The target was CesT, a Tir chaperone family protein from Pseudomonas, with this sequence: MMDSQAVDTQAFLDAFMTLMQECAMPLFEEARTYAQGAGLEVRLELHGAEKASPGLCLLVNYPDGQLEHGFNSCCITAEPSLQKVLHEDFYSDSNQRRVQRGKLASINQMVLHTRLATFFQTAFGLQPDYIAKQHPTGFW

The starting antibody Fv, numbered sequentially along each chain, was: VH: EVKLVESGGGLVKPGGSLKLSCTASGITLSDYYMSWVRQIPEKRLEWVASISMTGGIYYPDSVKGRFTISRDNVRNILYLQMSSLRSEDTALYYCARGFSLDYWGQGTLVTVSS VL: DIVMTQAAFSNPVTLGTSASISCRSTKSYSSSINFISLYWYLQKPGQSPQLLIYQLSYRASGVPDRFSSSGSGTDFTLRISRVEAEDVGVYYCAQSLGHIYTFGGGTKLEIK

Predicted complex (target, then binder):
Amino acid sequence: MMDSQAVDTQAFLDAFMTLMQECAMPLFEEARTYAQGAGLEVRLELHGAEKASPGLCLLVNYPDGQLEHGFNSCCITAEPSLQKVLHEDFYSDSNQRRVQRGKLASINQMVLHTRLATFFQTAFGLQPDYIAKQHPTGFW
Amino acid sequence: EVKLVESGGGLVKPGGSLKLSCTASGITLSDYYMSWVRQIPEKRLEWVASISMTGGIYYPDSVKGRFTISRDNVRNILYLQMSSLRSEDTALYYCARGFSLDYWGQGTLVTVSS
Amino acid sequence: DIVMTQAAFSNPVTLGTSASISCRSTKSYSSSINFISLYWYLQKPGQSPQLLIYQLSYRASGVPDRFSSSGSGTDFTLRISRVEAEDVGVYYCAQSLGHIYTFGGGTKLEIK
Repeated sequence: MMDSQAVDTQAFLDAFMTLMQECAMPLFEEARTYAQGAGLEVRLELHGAEKASPGLCLLVNYPDGQLEHGFNSCCITAEPSLQKVLHEDFYSDSNQRRVQRGKLASINQMVLHTRLATFFQTAFGLQPDYIAKQHPTGFW
Repeated sequence: EVKLVESGGGLVKPGGSLKLSCTASGITLSDYYMSWVRQIPEKRLEWVASISMTGGIYYPDSVKGRFTISRDNVRNILYLQMSSLRSEDTALYYCARGFSLDYWGQGTLVTVSS
Repeated sequence: DIVMTQAAFSNPVTLGTSASISCRSTKSYSSSINFISLYWYLQKPGQSPQLLIYQLSYRASGVPDRFSSSGSGTDFTLRISRVEAEDVGVYYCAQSLGHIYTFGGGTKLEIK
């Protein structure tokens, strides 16, 4: 029988994976399609899939012809030992990180759309119309 | 506890219209990515429409312009409005919950025949 | 469009032994996309499809651990250890990249 900590960690990971599948994946797929339509290079990548801290990242950059720019990333990572979710944005041109920890409930439509809208505006000066249409009151 | 019940299927002539309903209980539809998937008897499954939790709407080319997915959040009902129906639209139509399609109703049969 | 291809029948298996069901996609998947939307469903006779596997290798709630799935590139496999009579049905693979779902043609599991 696993001890109480090991059971709690597995329950957290199971819930995290469900939220990633049912909430984060559809939103990040929308963002990938948007970035491609805007002419950007984009990847959707899994981080730490074989480890105890899985995560999902959207990596976006200018096209190859603008090589002085690095990738910008918008990531969600599990921190099971802390029972927390790490929300991390990285901006290559400014070399800045924006990091915030939340509970599992922080993986939701409003939070992720707000992060994605901020990410595209900060990194590229873009305002994703598909996010604005889904939140017509203008709240981010 | 969760139930998805499709209704509104029936016999229609080619070129006709039909509106399918999926009544949900045990869940709130607006919290879920929702889809319609059809199955020709003894043949493959074919996805026909999805609506995201925030109102994003997706169709395959085969039904785009002819089918409309929508949702009534007050009554907790998912709809599929079908128009310009063709014989190849004959199928059992399921509604399914979630991006993973983790719960399916029993389906409602649509037959398009002269 | 991403096409998912399955053989219509599995090799018949004896109860209590293992079965494998193959699925091939027209899109090549690298290891960095293991978090992608790749699924397995079972449709038992007279029933609606039920989810077995999501994100390539994760079991849906209530699915026994004798079901497992793996793959890379274009080739994916569902494995069923200790096949039981209740496992009879048609198995579908599917994917949902870009919000576009495509299903394999289904593989019927046969028991000797």

All structures and binding outcomes described here were predicted by computation, and none was measured.

The first candidate carried heavy-chain Y33M, in CDR-H1, where the tyrosine had rested against P26 in a helix of the target. The predicted effect on binding was unfavorable, and the starting design remained the parent. Methionine only grazed P26, although light-chain F35 gained contact with the target's M25. A flat aromatic face probably suited the proline ring better than a flexible chain did.

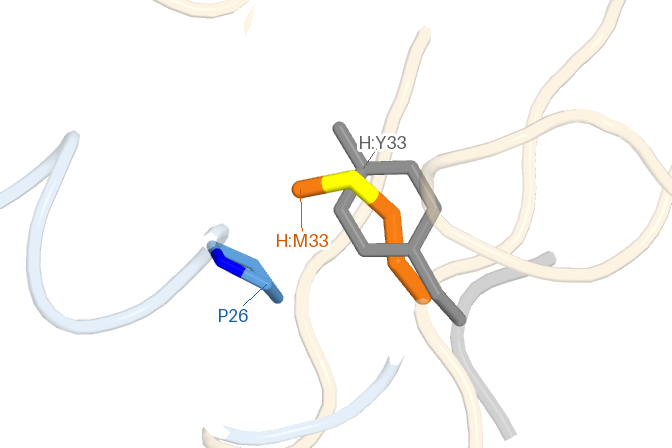
Heavy-chain Y33M is shown beside P26, with the old side chain gray, the new one orange and the target's residues blue. Only one of the repeated predictions is pictured each time, with dashes for its possible hydrogen bonds; only those that persist from model to model count as bonds in the text.

The second candidate combined heavy-chain T54Y with light-chain Y54Q and Y58M. The CDR-H2 threonine had touched the target's Q109 and H113 and hydrogen-bonded to Q134, while light-chain Y54 and Y58 had met Q21 and M17, respectively. Set against the parent, this variant was predicted to be a weaker binder. Both light-chain replacements kept their partners, but the heavy-chain tyrosine retained only Q109. Losing the bond to Q134 may have mattered, though no mutation was tested separately.

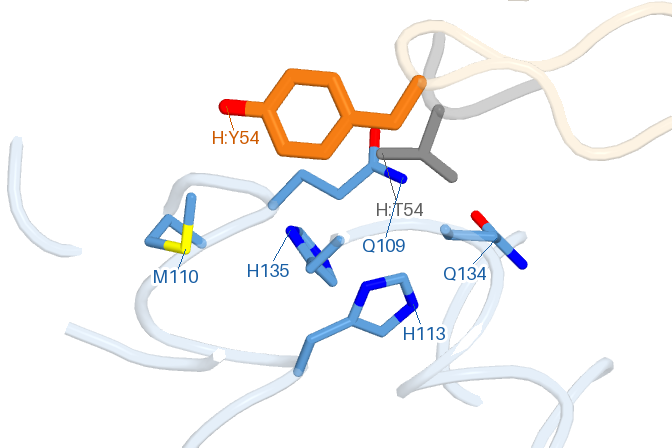
Heavy-chain T54Y is shown with target residues including Q109, H113 and Q134.

Heavy-chain I57T and F99Y came next. I57, in CDR-H2, had made no lasting contact, whereas F99, in CDR-H3, had covered the target's M25 and P26 and bonded through its backbone to E22. With both in place, the binder outperformed the parent in prediction and replaced it. T57 stayed out of contact. Y99 kept the old interactions and added packing against Q21 and E22, while light-chain Y58 gained a hydrogen bond to the target's A49 backbone. Tyrosine plausibly suited this mixed polar and nonpolar surface, but its share of the gain was not isolated.

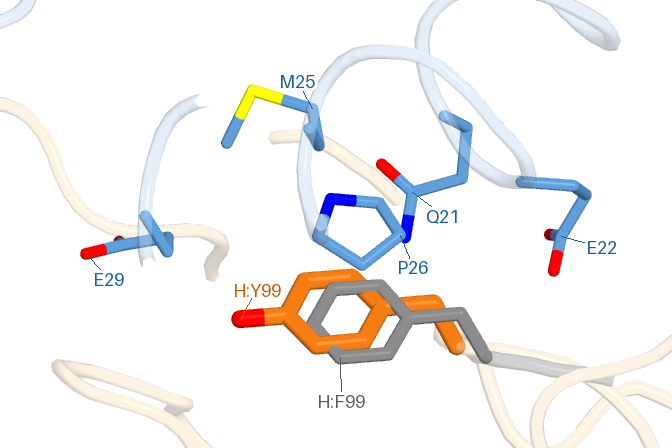
Heavy-chain F99Y is shown with the target's Q21, E22, M25, P26 and E29.

Heavy-chain T57A was then joined with light-chain L97Y and H99F, both in CDR-L3. T57 had no steady partner, L97 had brushed the target's E29 and R32, and H99 had lain against P26 and hydrogen-bonded to its backbone. With these included, the binder was expected to track the parent closely, and it was not adopted. A57 remained out of contact, Y97 packed against R32, and F99 against E29 and E30. The new packing may have offset the lost hydrogen bonds, from histidine to P26, heavy-chain Y58 to E30 and light-chain G98 to E29.

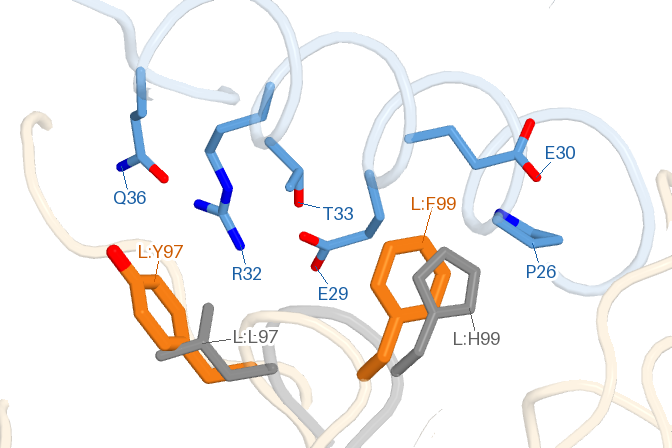
Light-chain H99F and L97Y are shown with target residues including P26, E29, E30 and R32.

Heavy-chain S52D altered a CDR-H2 serine that had lightly touched the target's E30. Predicted affinity fell steeply, and the parent was kept. The complex could not be modelled reliably, so the new contacts were unknown. Repulsion between aspartate and the nearby glutamate was one plausible cause.

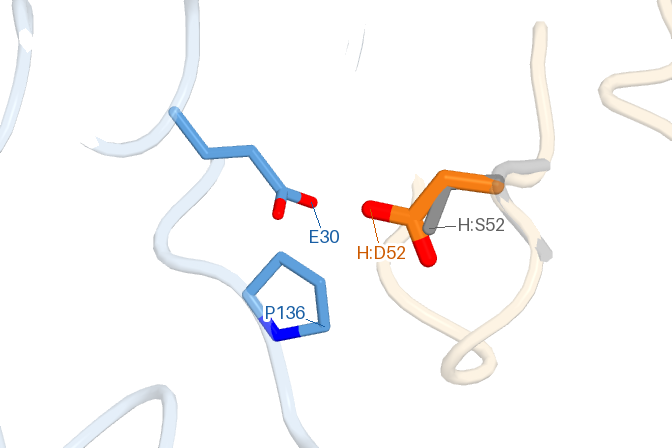
Heavy-chain S52D, laid onto the parent's pose, is shown with the target's E30 and P136.

Another candidate brought together heavy-chain S52A and Y99N with light-chain H99Y. The serine had sat at the edge of the target's E30, the tyrosine had spanned Q21, E22, M25 and P26, and the histidine had bonded to the P26 backbone. The computed change in binding was a large decrease, and no dependable pose emerged. Removing the heavy-chain ring from M25 and P26 could have been costly, but either accompanying mutation might also have contributed.

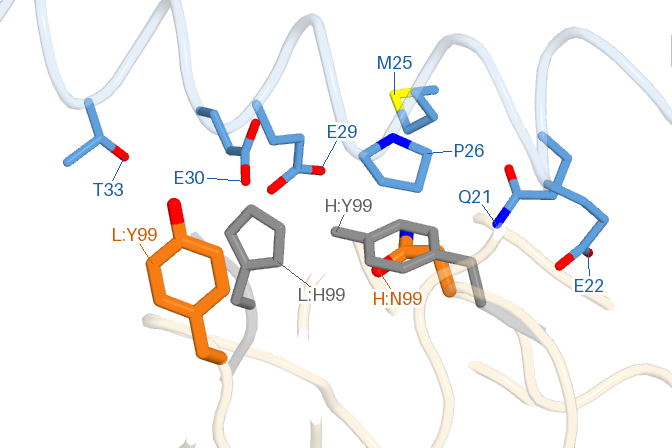
Heavy-chain Y99N and light-chain H99Y are shown with target residues including E22, M25, P26 and E30.

Heavy-chain S52N was tried with light-chain N34R and S96M. S52 had grazed the target's E30, N34 in CDR-L1 had grazed R43 and L44 on a target strand, and S96 in CDR-L3 had no regular contact. The predicted effect was strongly unfavorable, and the pose shifted. N52 hydrogen-bonded to E30, while M96 found no partner. R34 formed a backbone bond with L44 and packed against E45, but brought its positive charge near R43. That repulsion, or poor tolerance of change at heavy-chain 52, may have outweighed the new bonds.

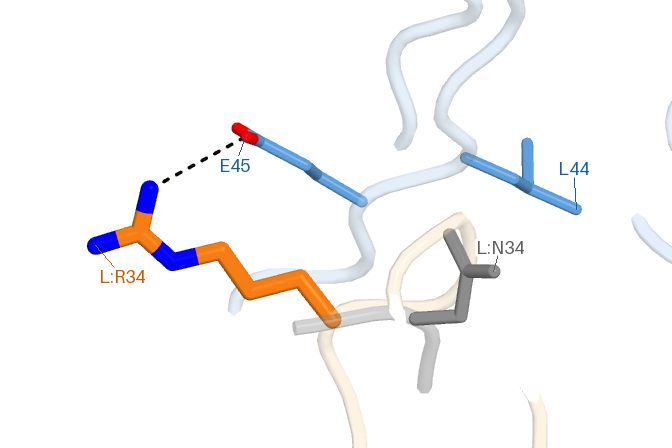
Light-chain N34R is shown with the target's L44 and E45, the old binder laid onto the new pose.

The next candidate carried heavy-chain G56K and G98L with light-chain Y58R. G56, in CDR-H2, had no stable contact, and G98, in CDR-H3, had just reached the target's E22. Y58, in CDR-L2, had packed against M17 and A49 and bonded to the A49 backbone. Compared with the parent, the variant was predicted to bind far more weakly, and its placement was uncertain. Crowding where the glycines had been and loss of the tyrosine were both possible explanations.

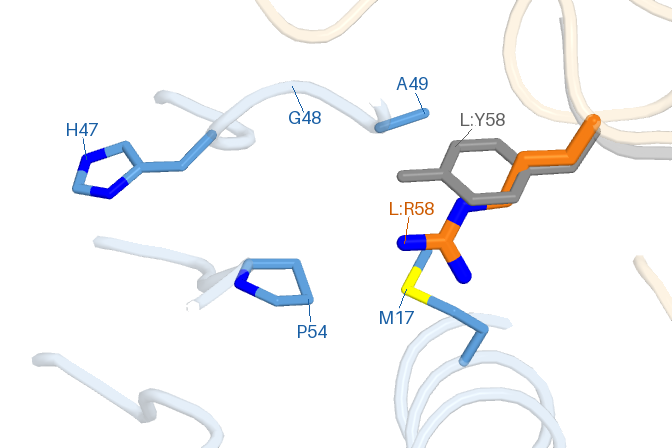
Light-chain Y58R, laid onto the parent's pose, is shown with target residues including M17, G48 and A49.

Light-chain N34G removed the side chain that had skimmed the target's R43 and L44. With glycine in place, the binder was predicted to outperform the parent, and it became the new parent. G34 formed a backbone-to-backbone hydrogen bond with the target's L46, and the backbones of light-chain S31 and S32 gained bonds to R43. Glycine's conformational freedom probably let CDR-L1 settle along the target strand.

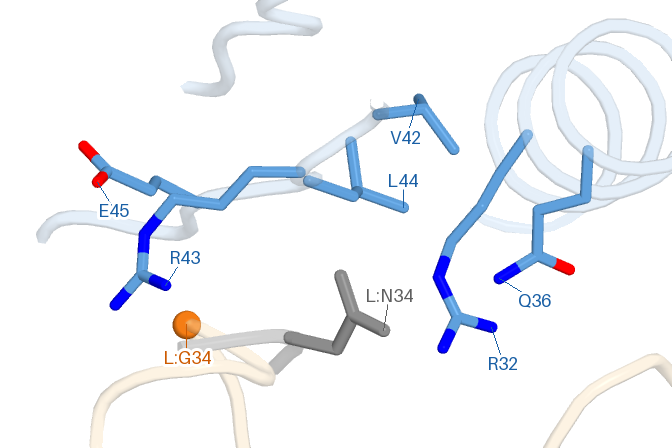
Light-chain N34G is shown with target residues including R43, L44 and E45.

Heavy-chain D102N was then combined with light-chain I33V and H99F. D102, in CDR-H3, had lain near the like charge of the target's E22. I33 had brushed R43 and L44, and H99 had touched P26 and E30 and bonded to the P26 backbone. With these mutations included, the binder was expected to underperform the parent. N102 turned the repulsion into a hydrogen bond, V33 grazed E45, and light-chain F99 packed against E29 and E30 without the histidine's bond. Light-chain S32 and G34 lost their bonds to the strand, and heavy-chain Y99 lost one it had made to E29 in this parent. These losses may have masked any benefit from neutralizing the charge.

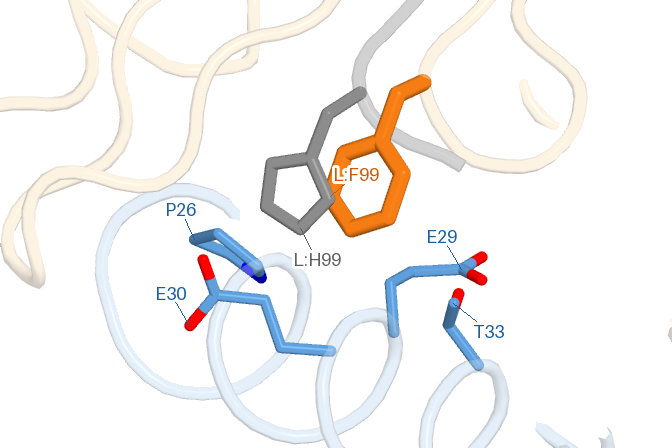
Light-chain H99F is shown with the target's P26, E29, E30 and T33.

Light-chain S31G changed a CDR-L1 residue whose backbone had hydrogen-bonded to the target's R43. Predicted affinity was preserved, and the parent stayed. Glycine kept only a faint contact with R43, which suggested that this particular bond contributed little.

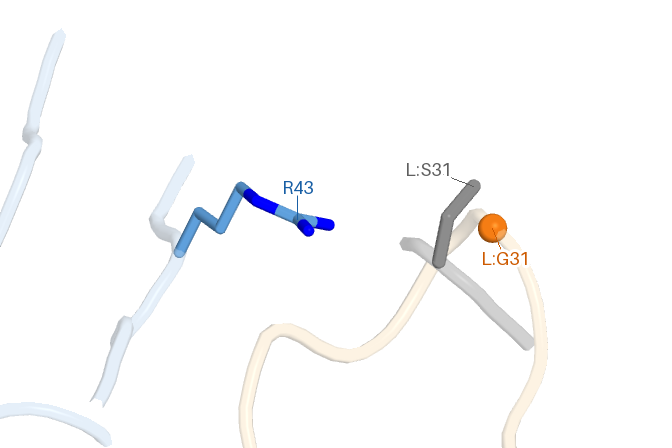
Light-chain S31G is shown beside the target's R43.

Light-chain I33V was also made alone, shortening the isoleucine that had lightly contacted the target's R43 and L44. The computed change in binding was a decrease. Valine made the same marginal contacts, but neighboring light-chain S32 lost its backbone bond to R43. In this parent, the cost may have come indirectly, through the shape of the loop.

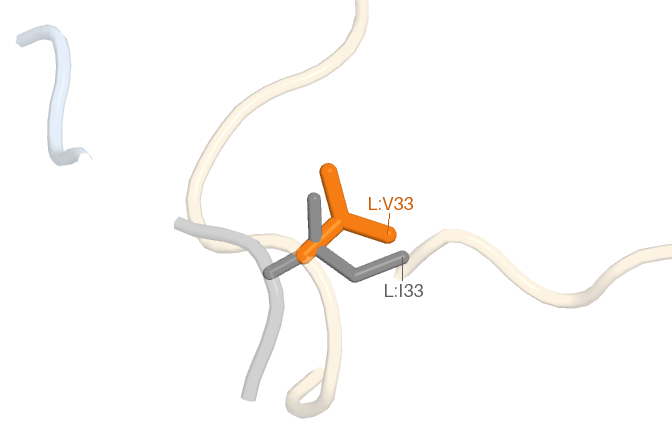
Light-chain I33V is shown with no target residue close enough to be drawn.

Heavy-chain T54L replaced the threonine that had touched the target's Q109 and H113 and bonded to Q134. The predicted effect was neutral, so the parent was retained. Leucine packed against L27, H113 and Y130, and its backbone hydrogen-bonded to Q134. The site apparently accepted a nonpolar side chain here, perhaps because the link to Q134, absent in the earlier tyrosine variant, survived.

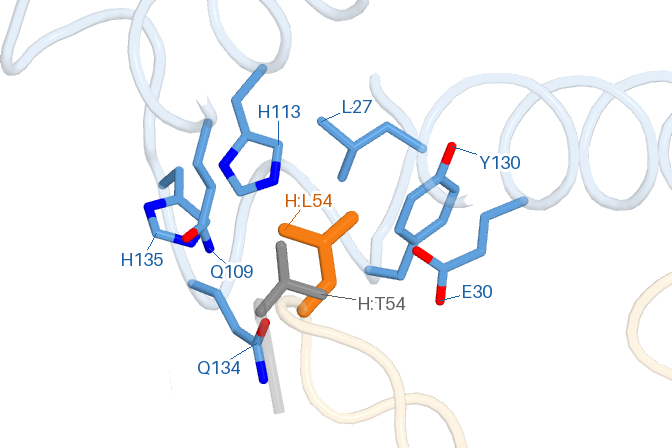
Heavy-chain T54L is shown with target residues including L27, H113, Y130 and Q134.

Heavy-chain Y99M was paired with light-chain L97F. The tyrosine had packed against the target's E22, M25 and P26 and bonded to E22 and E29, while the leucine had only skirted E29 and R32. Set against the parent, this was a much weaker predicted binder, with no trustworthy pose. An aromatic residue at light-chain 97 had been tolerated earlier, so suspicion fell on the loss of the heavy-chain ring, although that mutation was not isolated.

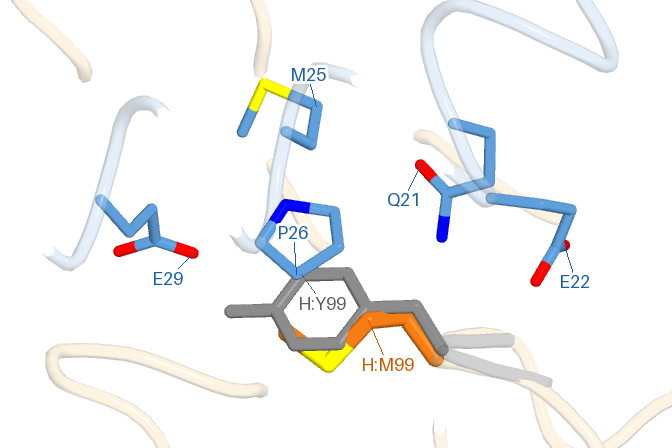
Heavy-chain Y99M, laid onto the parent's pose, is shown with target residues including E22, M25, P26 and E29.

Light-chain Y58G removed the ring that had rested on the target's M17 and hydrogen-bonded to the A49 backbone. With glycine there, the binder fell far below the parent in prediction. Position 58 no longer held the target, and the bonds from heavy-chain Y99 to E29 and from light-chain S31 and S32 to R43 disappeared too. The tyrosine probably served as an anchor that steadied contacts well beyond its own.

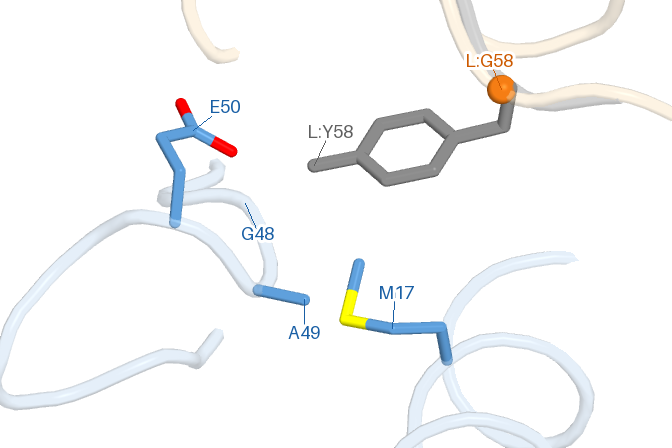
Light-chain Y58G is shown with the target's M17, G48, A49 and E50.

Heavy-chain G56I was combined with light-chain I33V and F35N. G56 had grazed the target's Q134, I33 had grazed R43 and L44, and F35 had packed against M25, E29 and L44. With all three included, the binder was expected to outbind the parent, and it was adopted. I56 packed against Q134, while V33 and N35 each hydrogen-bonded to R32 and paired backbone to backbone with L44. Light-chain Y58 gained packing and a hydrogen bond at G48. On the heavy chain, M53 lost contact with L27, T54 with H113, and Y58 its bond to E30. Closer pairing of CDR-L1 with the strand may have outweighed these losses. Since I33V alone had been unfavorable, the gain apparently required at least one of its companions.

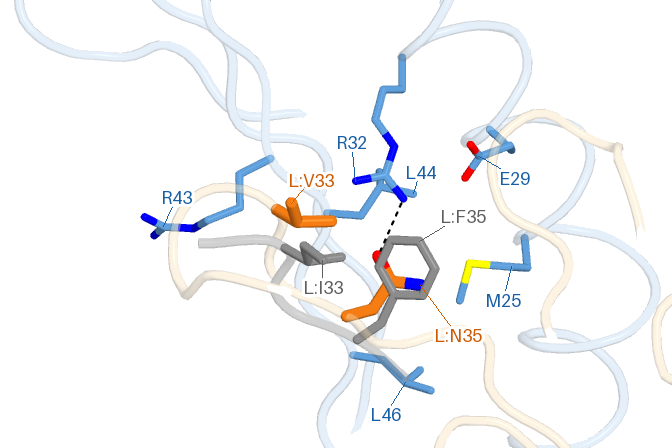
Light-chain F35N and I33V are shown with target residues including R32, R43, L44 and L46.

This candidate was the best overall, with a confidently modelled interface and far better predicted binding than the start. It carried heavy-chain G56I, I57T and F99Y and light-chain I33V, N34G and F35N, giving this sequence: VH: EVKLVESGGGLVKPGGSLKLSCTASGITLSDYYMSWVRQIPEKRLEWVASISMTGITYYPDSVKGRFTISRDNVRNILYLQMSSLRSEDTALYYCARGYSLDYWGQGTLVTVSS VL: DIVMTQAAFSNPVTLGTSASISCRSTKSYSSSVGNISLYWYLQKPGQSPQLLIYQLSYRASGVPDRFSSSGSGTDFTLRISRVEAEDVGVYYCAQSLGHIYTFGGGTKLEIK

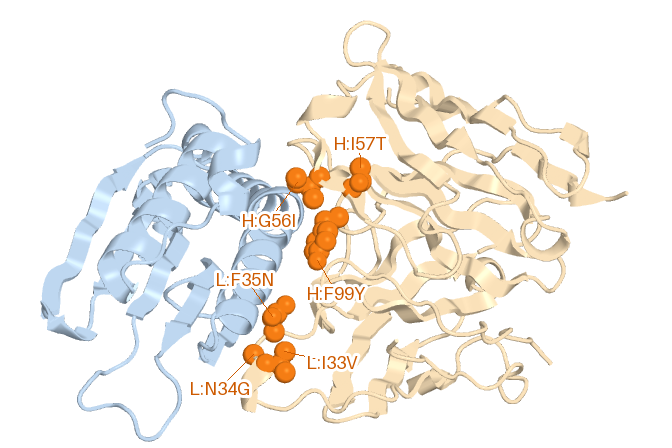
The whole final complex is shown with the target pale blue, the binder pale orange and the side chains that differ from the start as orange spheres.

Overall, the predictions favored aromatic side chains over the target's M25 and P26, supplied by tyrosines at heavy-chain 33 and 99. Around these, the best design placed hydrogen-bonding partners: heavy-chain S100 for E22, light-chain Y39 and Q55 for Q21, and light-chain G98 and H99 for E29 and the P26 backbone. The target strand around L44 favored backbone pairing with CDR-L1, with glycine at light-chain 34 and, as a set with heavy-chain I56, valine at 33 and asparagine at 35. Tyrosine was favored at light-chain 58, beside the target's G48 loop, and heavy-chain 54 accepted threonine or leucine, both bonded to Q134.

The predictions disfavored stripping the rings from heavy-chain 33 or light-chain 58, placing aspartate at heavy-chain 52 near E30, and shortening light-chain I33 on its own. On evidence from combined mutations only, they also argued against other replacements of heavy-chain S52, nonaromatic residues at heavy-chain 99, and a positive charge beside the target's R43.